User: The target is a KTSC domain-containing protein: MEYRDVSSSNIRSIGYDFETSTLEIIFLSGPRYAYYDFPESLWFEFDGAESHGKFFHAHIKGHFREAQVG

The starting design is an 87-residue minibinder: SEKKRKRIYAMGARQVKRLKRMIKKYNLNELYPKLQELQEVLKKLENEKDPGKYKELKDEFFDFFAEILKEVKRRKKEKEEEENLFQ

Backbone model:
């Protein structure tokens, strides 16, 4: 998984695996979460979002099967 | 706005780079012409000032990206099946 750091008060880095359709988020608080069956189109919007924190809460949190993976 | 356009261009460029790495990783040299076409759409998107045409180019970029990615996955599977026949 390739991660990129973002400028956010809550998110340290984000990554996406096109082969498994899995989003991963590393939070500034430490935990790493995986979000499954995450569409490529939504990944593009998230990666290019003005505010990754606002986007996460509006469109990702609670919308996908998730697991803490680190 | 100019900031939004720069953000979208940067995001698009990151996705093209990742697609290129996948094509190289799986030796899918036949897909480089399509990758080049995708890069040309991104270049047009960077310079487009008209909001209507900009939206059309943006939709074209992501639709074309998805098409190429689907082909990468298909060709990867075919190559893996060929390798298994010679094991």
């Amino acid at each position: 998984m390739e991660y990129r750091d973002v400028s956010s008060s809550n998110i340290r880095s984000i990554g996406y695996d096109f082969e498994t359709s899995t989003l991963e988020i590393i939070f500034l608080s430490g935990p790493r979460y995986a979000y499954y069956d995450f569409p490529e189109s939504l990944w593009f919007e998230f990666d290019g979002a003005e505010s990754h924190g606002k986007f996460f809460h509006a469109h990702i949190k609670g919308h996908f099967r998730e697991a803490q993976v680190g | 706005s100019e900031k939004k356009r720069k953000r979208i261009y940067a995001m698009g460029a990151r996705q093209v780079k990742r697609l290129k790495r996948m094509i190289k990783k799986y030796n899918l040299n036949e897909l480089y012409p399509k990758l080049q076409e995708l890069q040309e759409v991104l270049k047009k998107l960077e310079n487009e000032k008209d909001p209507g045409k900009y939206k059309e180019l943006k939709d074209e970029f992501f639709d074309f990206f998805a098409e190429i990615l689907k082909e990468v996955k298909r060709r990867k599977k075919e190559k893996e099946e060929e390798e298994n026949l010679f094991q």

Where does it sit?

Reply: Binder helices 1 and 3 cover an aromatic patch formed by the target's Phe18, Trp43 and Phe44. Around it lies an acidic rim that includes target Glu2, Glu19, Glu40, Asp47 and Glu50. Every structure and outcome here reflects how a prediction model sees the interface, with no laboratory measurement behind it. Each mutant is compared with the parent, the best design so far.

User: What happens with Arg14Met, Met22Phe and Phe65Tyr in the binder?

Reply: The mutant ranks far worse. In the parent, Arg14 forms a salt bridge with target Asp47, Met22 rests against target Glu19, and Phe65 lies on the aromatic patch. Lost charge pairing or added bulk could be responsible, but the mutant cannot be placed reliably, so its contacts are unknown.

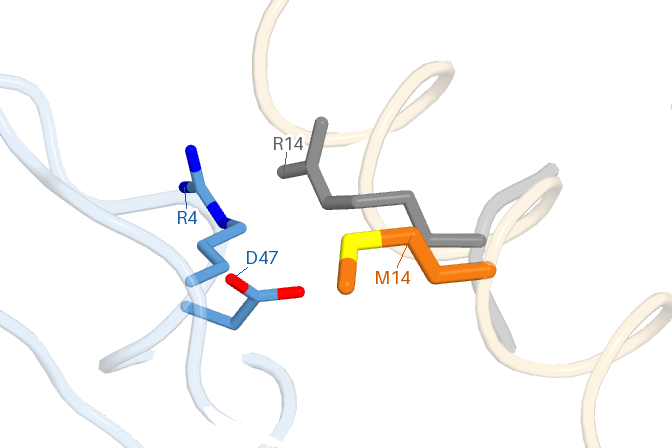
Arg14Met is laid onto the parent's pose, with the old side chain gray, the new one orange, and target Arg4 and Asp47 blue. Each close-up shows one of several predicted models, with close polar atoms joined by dashes; the text goes by what most predictions agree on, which may be fewer bonds.

User: And Arg7Ala, Leu69Thr and Lys73Gln?

Reply: Computed binding goes down sharply, and no dependable pose emerges. The parent's Arg7 hydrogen-bonds to the backbone of target Gly48, Leu69 covers target Phe18, and Lys73 pairs with target Glu40. Removing positive charge and hydrophobic surface together plausibly loosens both helices.

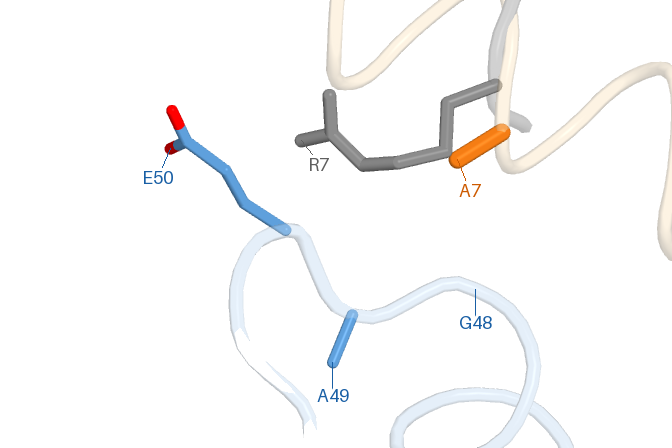
Arg7Ala is overlaid on the parent's pose beside target Gly48, Ala49 and Glu50.

User: How about Arg14Tyr, Tyr26Val and Leu69Ile?

Reply: This one is far inferior by the score. Its placement is uncertain, but tyrosine cannot reproduce Arg14's salt bridge to target Asp47, and valine lacks the hydroxyl that Tyr26 offers target Glu19. Isoleucine may also fit differently against target Phe18.

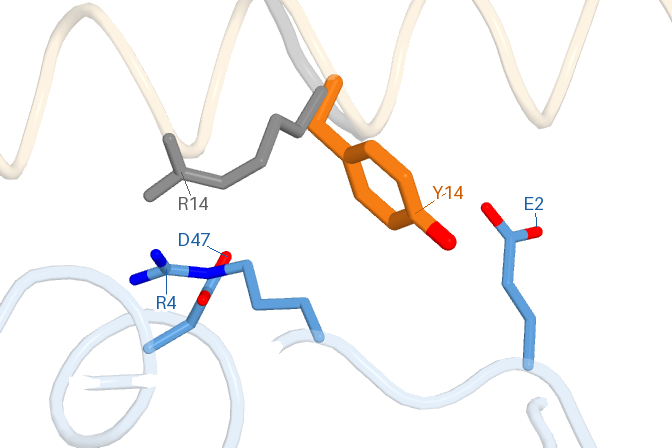
Arg14Tyr is superimposed on the parent's pose near target Glu2, Arg4 and Asp47.

User: What do Gln15Met, Arg21Leu and Met22Arg do?

Reply: Together they are computed to be strongly unfavorable. They remove the groups through which Gln15 hydrogen-bonds to target Trp43 and Asp47 and Arg21 pairs with target Glu2. Without a trustworthy pose, what replaces those contacts is unclear, and no single edit can be blamed.

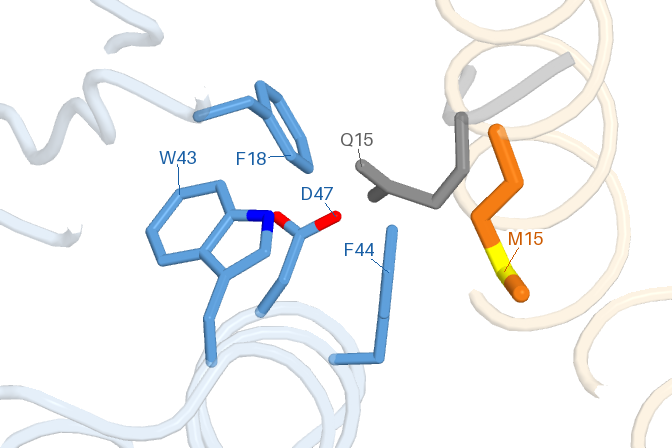
Gln15Met is shown with target Phe18, Trp43, Phe44 and Asp47.

User: What about Met11Ser with Arg21Lys?

Reply: The mutant is predicted to bind more tightly and becomes the parent. Where Met11 lies against target Phe44, Asp47 and Gly48, the smaller Ser11 hydrogen-bonds to Asp47. Lys21 preserves the salt bridge with target Glu2. Binder Gln15 also settles against target Trp43, and binder Phe65 against target Glu40, so less bulk at position 11 may let the helices seat better.

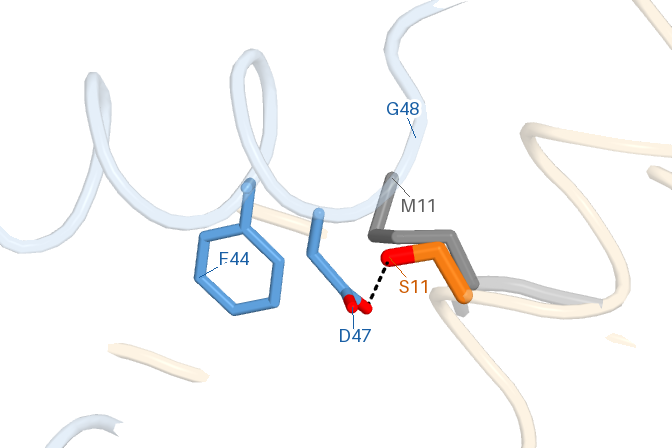
Met11Ser appears beside target Phe44, Asp47 and Gly48.

User: From that parent, how do Ser11Gly, Phe62Lys and Leu69Glu fare?

Reply: They rank much worse, with no clear docking position. Glycine has no hydroxyl for target Asp47, and charged side chains replace the hydrophobic ones covering target Phe44 and Phe18. Burying charges against those rings would probably be costly.

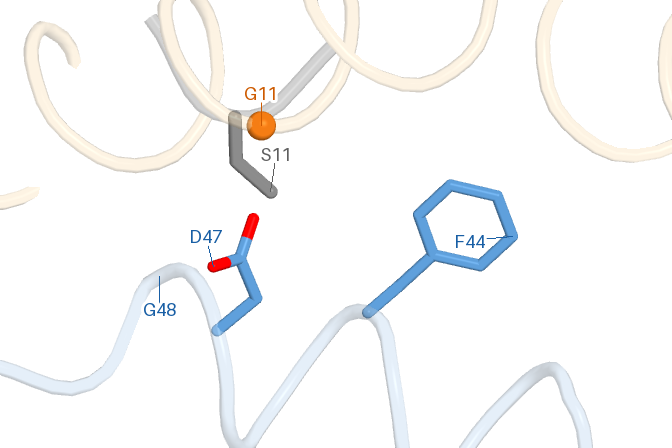
Ser11Gly is mapped onto the parent's pose near target Phe44, Asp47 and Gly48.

User: Suppose Ser11Gly comes with Arg7Leu and Arg18Asn.

Reply: Computed binding drops steeply, leaving the geometry unresolved. The parent's Arg18 pairs with target Glu2 and reaches the backbone of target Tyr16, while its Arg7 bonds to target Gly48. Asparagine is neutral and probably too short to substitute, and leucine's side chain cannot hydrogen-bond.

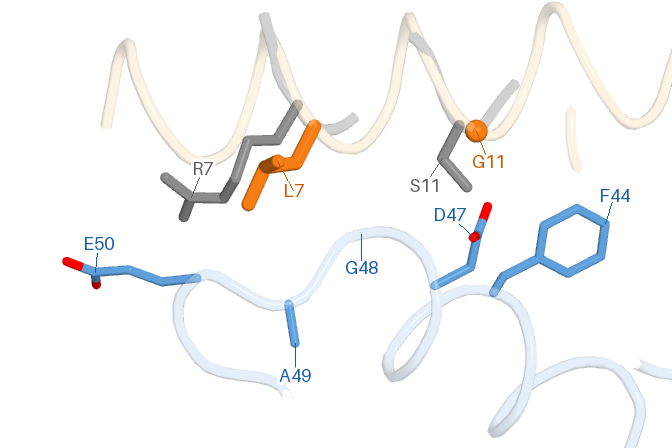
Arg7Leu and Ser11Gly are laid onto the parent's pose by target Phe44, Asp47, Gly48 and Glu50.

User: What of Gln15Tyr, Tyr26Phe and Lys76Asn?

Reply: Much weaker binding is predicted. Target Glu19 stands to lose both Tyr26's hydrogen bond and Lys76's salt bridge, and tyrosine may not suit Gln15's place beside target Trp43. No reliable structure is available to separate these explanations.

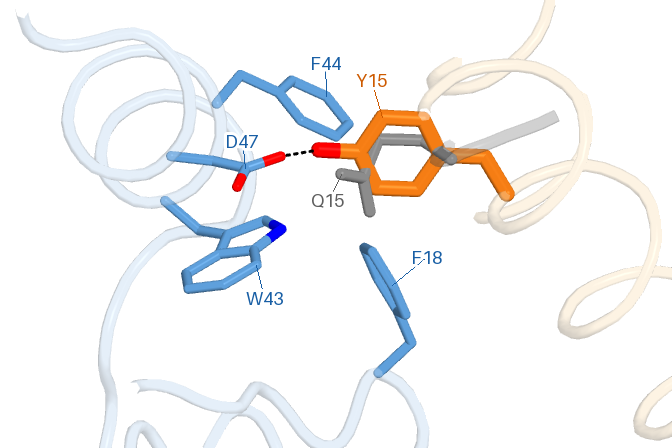
Gln15Tyr is drawn among target Phe18, Trp43, Phe44 and Asp47.

User: And Gln15Met with Arg18Glu?

Reply: The ranking is about the same, so the parent stays. Met15 trades glutamine's hydrogen bonds for nonpolar contact with target Phe18 and Phe44, while Glu18 puts a negative charge near target Glu2. Target Phe44 gains contact with binder Ile8 and Ser11 but loses binder Phe62 and Phe65. The gains and losses may cancel.

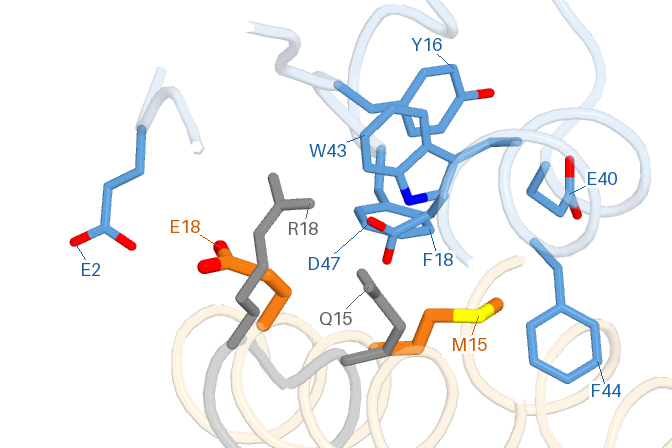
Gln15Met and Arg18Glu are shown with target Glu2, Tyr16, Phe18, Trp43 and Phe44.

User: How does Arg7Gly with Lys21Arg compare?

Reply: By the score it is far inferior, and its pose is uncertain. Arginine at position 21 already pairs with target Glu2 in the starting design, so suspicion falls on Arg7Gly. Glycine removes the side chain that reaches target Gly48 and Glu50, and it tends to destabilize helices.

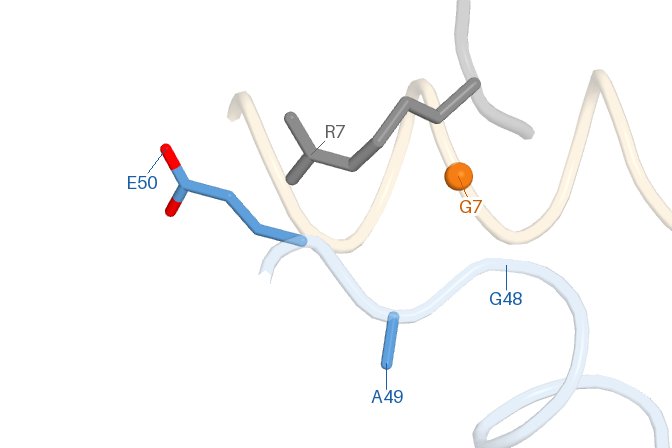
Arg7Gly appears next to target Gly48, Ala49 and Glu50.

User: What follows from Gln15Asn, Tyr26Phe and Phe62Asp?

Reply: The combination is computed to be highly unfavorable and yields no convincing complex. Asparagine may fall short of Gln15's partners, target Trp43 and Asp47, and Phe26 cannot hydrogen-bond to target Glu19. Aspartate also seems a poor replacement for a ring lying against target Phe44.

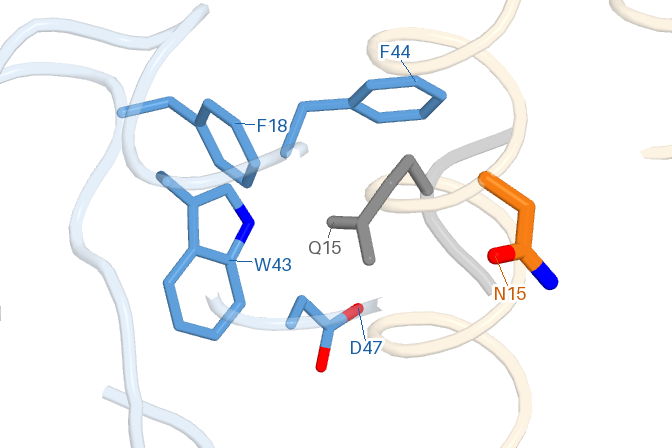
Gln15Asn is pictured with target Phe18, Trp43, Phe44 and Asp47.

User: And Phe62Leu, Lys73Ile and Lys76Glu?

Reply: Computed binding goes far down. In the parent, Phe62 touches target Phe44, Lys73 bonds to the backbone of target Phe18, and Lys76 pairs with target Glu19. Isoleucine cannot supply that hydrogen bond, and glutamate could repel Glu19, though the mutant's own contacts are unresolved.

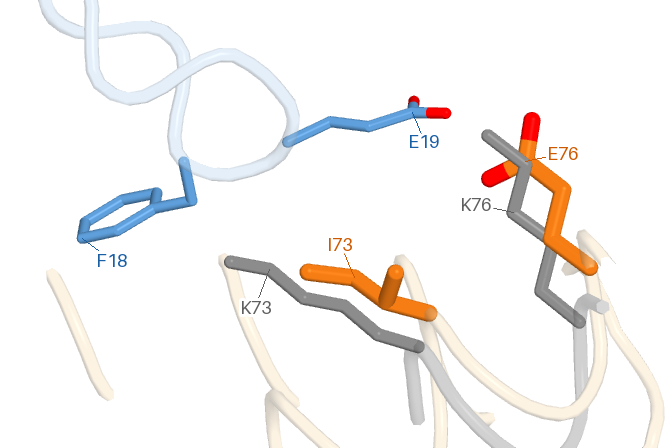
Lys73Ile and Lys76Glu are drawn beside target Phe18 and Glu19.

User: What about Gln15Met, Lys55Glu and Phe62Leu?

Reply: This mutant ranks better, and all three edits carry forward. In place of glutamine's polar bonds, Met15 spans target Phe18, Trp43 and Phe44, where a flexible nonpolar chain plausibly suits the rings. Leu62 keeps contact with target Phe44 and adds target Ser41. Binder Ile8 and Ser11 also engage Phe44, while binder Phe65 leaves it. Position 55 has no persistent target contact before or after, so contacts cannot explain any part it plays.

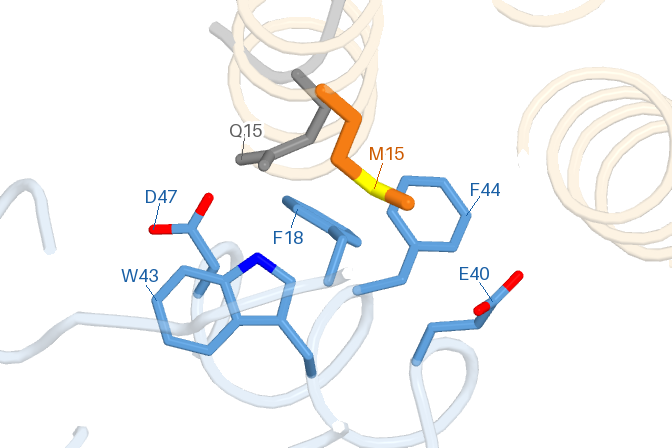
Gln15Met is shown amid target Phe18, Glu40, Trp43, Phe44 and Asp47.

User: On that parent, what do Arg18Gln, Tyr26His and Tyr32Lys do?

Reply: Computed binding is essentially unchanged, and the parent is kept. Gln18 gives up the bond to target Tyr16 but stays against target Phe18 and replaces the salt bridge to target Glu2 with a hydrogen bond, which may suffice. Either residue at position 26 only grazes target Glu19, and position 32 makes no lasting contact.

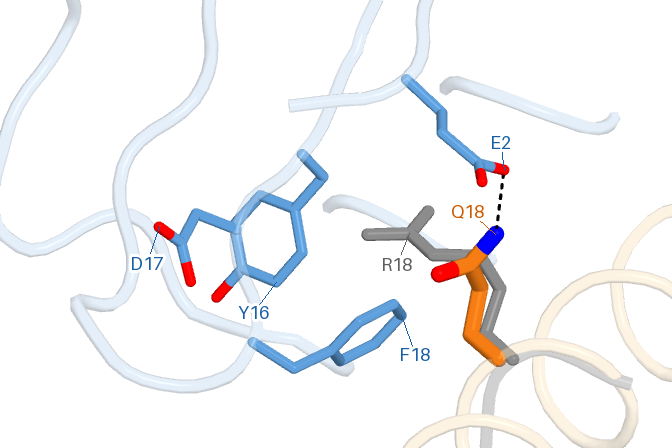
Arg18Gln appears with target Glu2, Tyr16, Asp17 and Phe18.

User: How about Arg7Gln, Ile8Phe and Arg18Tyr?

Reply: The mutant is predicted to bind much more weakly. Gln7 bonds to the target backbone at Ala49 instead of Gly48, and Tyr18 keeps target Phe18 but loses Glu2 and Tyr16. Phe8 spreads over target Phe44, Glu45 and Gly48, yet binder Ser11 loses its bond to Phe44 and binder Met15 leaves target Trp43. The bigger ring may be prying helix 1 out of position.

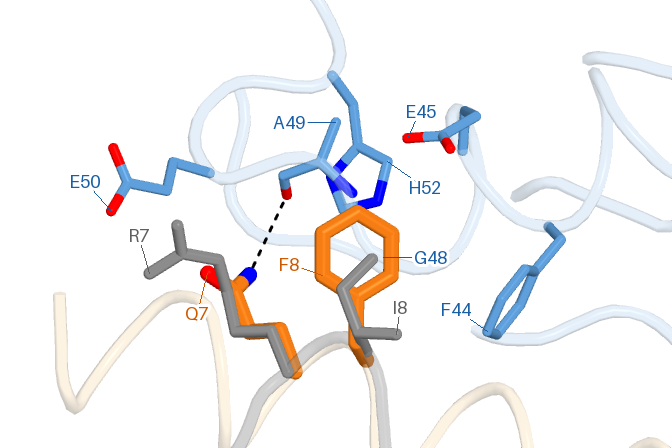
Arg7Gln and Ile8Phe are pictured near target Phe44, Glu45, Gly48, Ala49 and Glu50.

User: And Ile8Val, Gly12Ala and Ala66Ser?

Reply: That set is superior by the score and gives the new parent. Val8 retains contact with target Phe44, and Ala12 sets a methyl group against that residue, which glycine hardly reaches. Ser66 turns a glancing contact with target Glu40 into a hydrogen bond. Snugger packing, the new bond and alanine's preference for helices could each contribute.

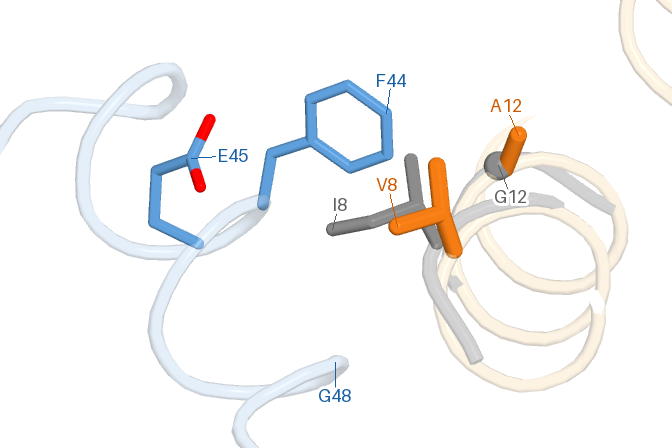
Ile8Val and Gly12Ala are shown by target Phe44, Glu45 and Gly48.

User: What does Arg14Val with Leu69Met give?

Reply: It ranks far worse. Met69 still touches target Phe18, but Val14 makes no stable contact, so the salt bridge to target Asp47 disappears. Binder Ser11's bond to the backbone of target Phe44 goes too. Arg14's pairing may be worth its closeness to the like-charged target Arg4, although Leu69Met could share the blame.

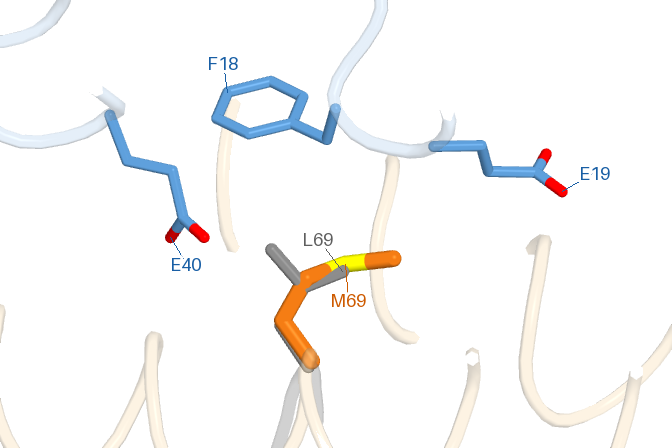
Leu69Met is drawn with target Phe18, Glu19 and Glu40.

User: What about Met15Phe with Arg18Lys?

Reply: The pair is computed to be roughly neutral, and the parent stands. Phe15 meets the same aromatic residues as methionine, suggesting that the site can accept a ring. Lys18 stays on target Phe18 but lacks arginine's links to Glu2 and Tyr16, and binder Ser11, Phe61 and Leu62 shed contacts around target Phe44 and Ser41. The contacts do not explain why these losses cost so little.

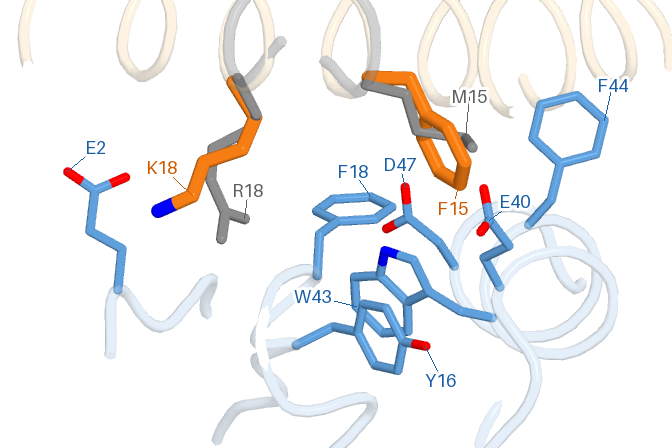
Met15Phe and Arg18Lys appear among target Glu2, Tyr16, Phe18, Trp43 and Phe44.

User: Which design is best overall?

Reply: The one carrying Ile8Val, Met11Ser, Gly12Ala, Gln15Met, Arg21Lys, Lys55Glu, Phe62Leu and Ala66Ser. It ranks far better than the start, and its interface is predicted with confidence.

Its sequence is: SEKKRKRVYASAARMVKRLKKMIKKYNLNELYPKLQELQEVLKKLENEKDPGKYEELKDEFLDFFSEILKEVKRRKKEKEEEENLFQ

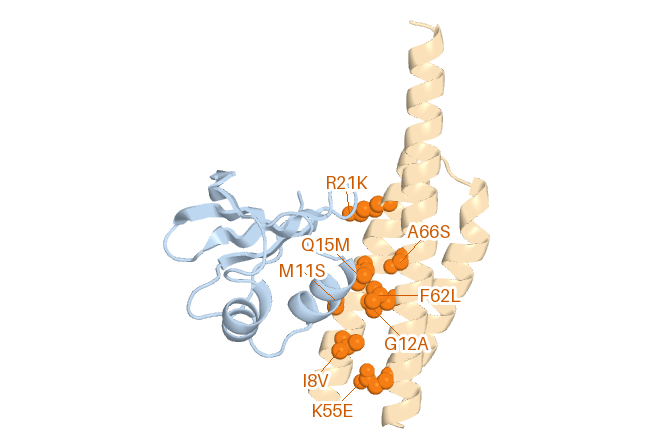
The whole final complex shows the target in pale blue and the binder in pale orange, with side chains that differ from the start as orange spheres.

User: What does this target want from a binder?

Reply: The predictions favor a close nonpolar fit over target Phe18, Trp43 and Phe44. In the binder, that means methionine or perhaps phenylalanine at position 15, supported by Phe61, Leu62, Phe65 and Leu69. Compact Val8, Ser11 and Ala12 line target Phe44, with Ser11 also bonding to target Asp47.

Around that core, they favor positive charges and hydrogen-bond donors. Binder Arg7 meets the backbone of target Gly48, Arg14 meets target Asp47, Lys21 target Glu2, Ser66 target Glu40, Lys73 the backbone of target Phe18, and Lys76 target Glu19. Binder position 18 seems more tolerant, since mutants with glutamine, lysine or glutamate there hold their rank.

The predictions disfavor mutants that replace binder Arg7, Arg14 or Leu69, remove the lysines at 73 or 76, or introduce charge at 62, glycine at 11 or a bulky ring at 8. Because the edits all come in combinations, each of these preferences is an inference.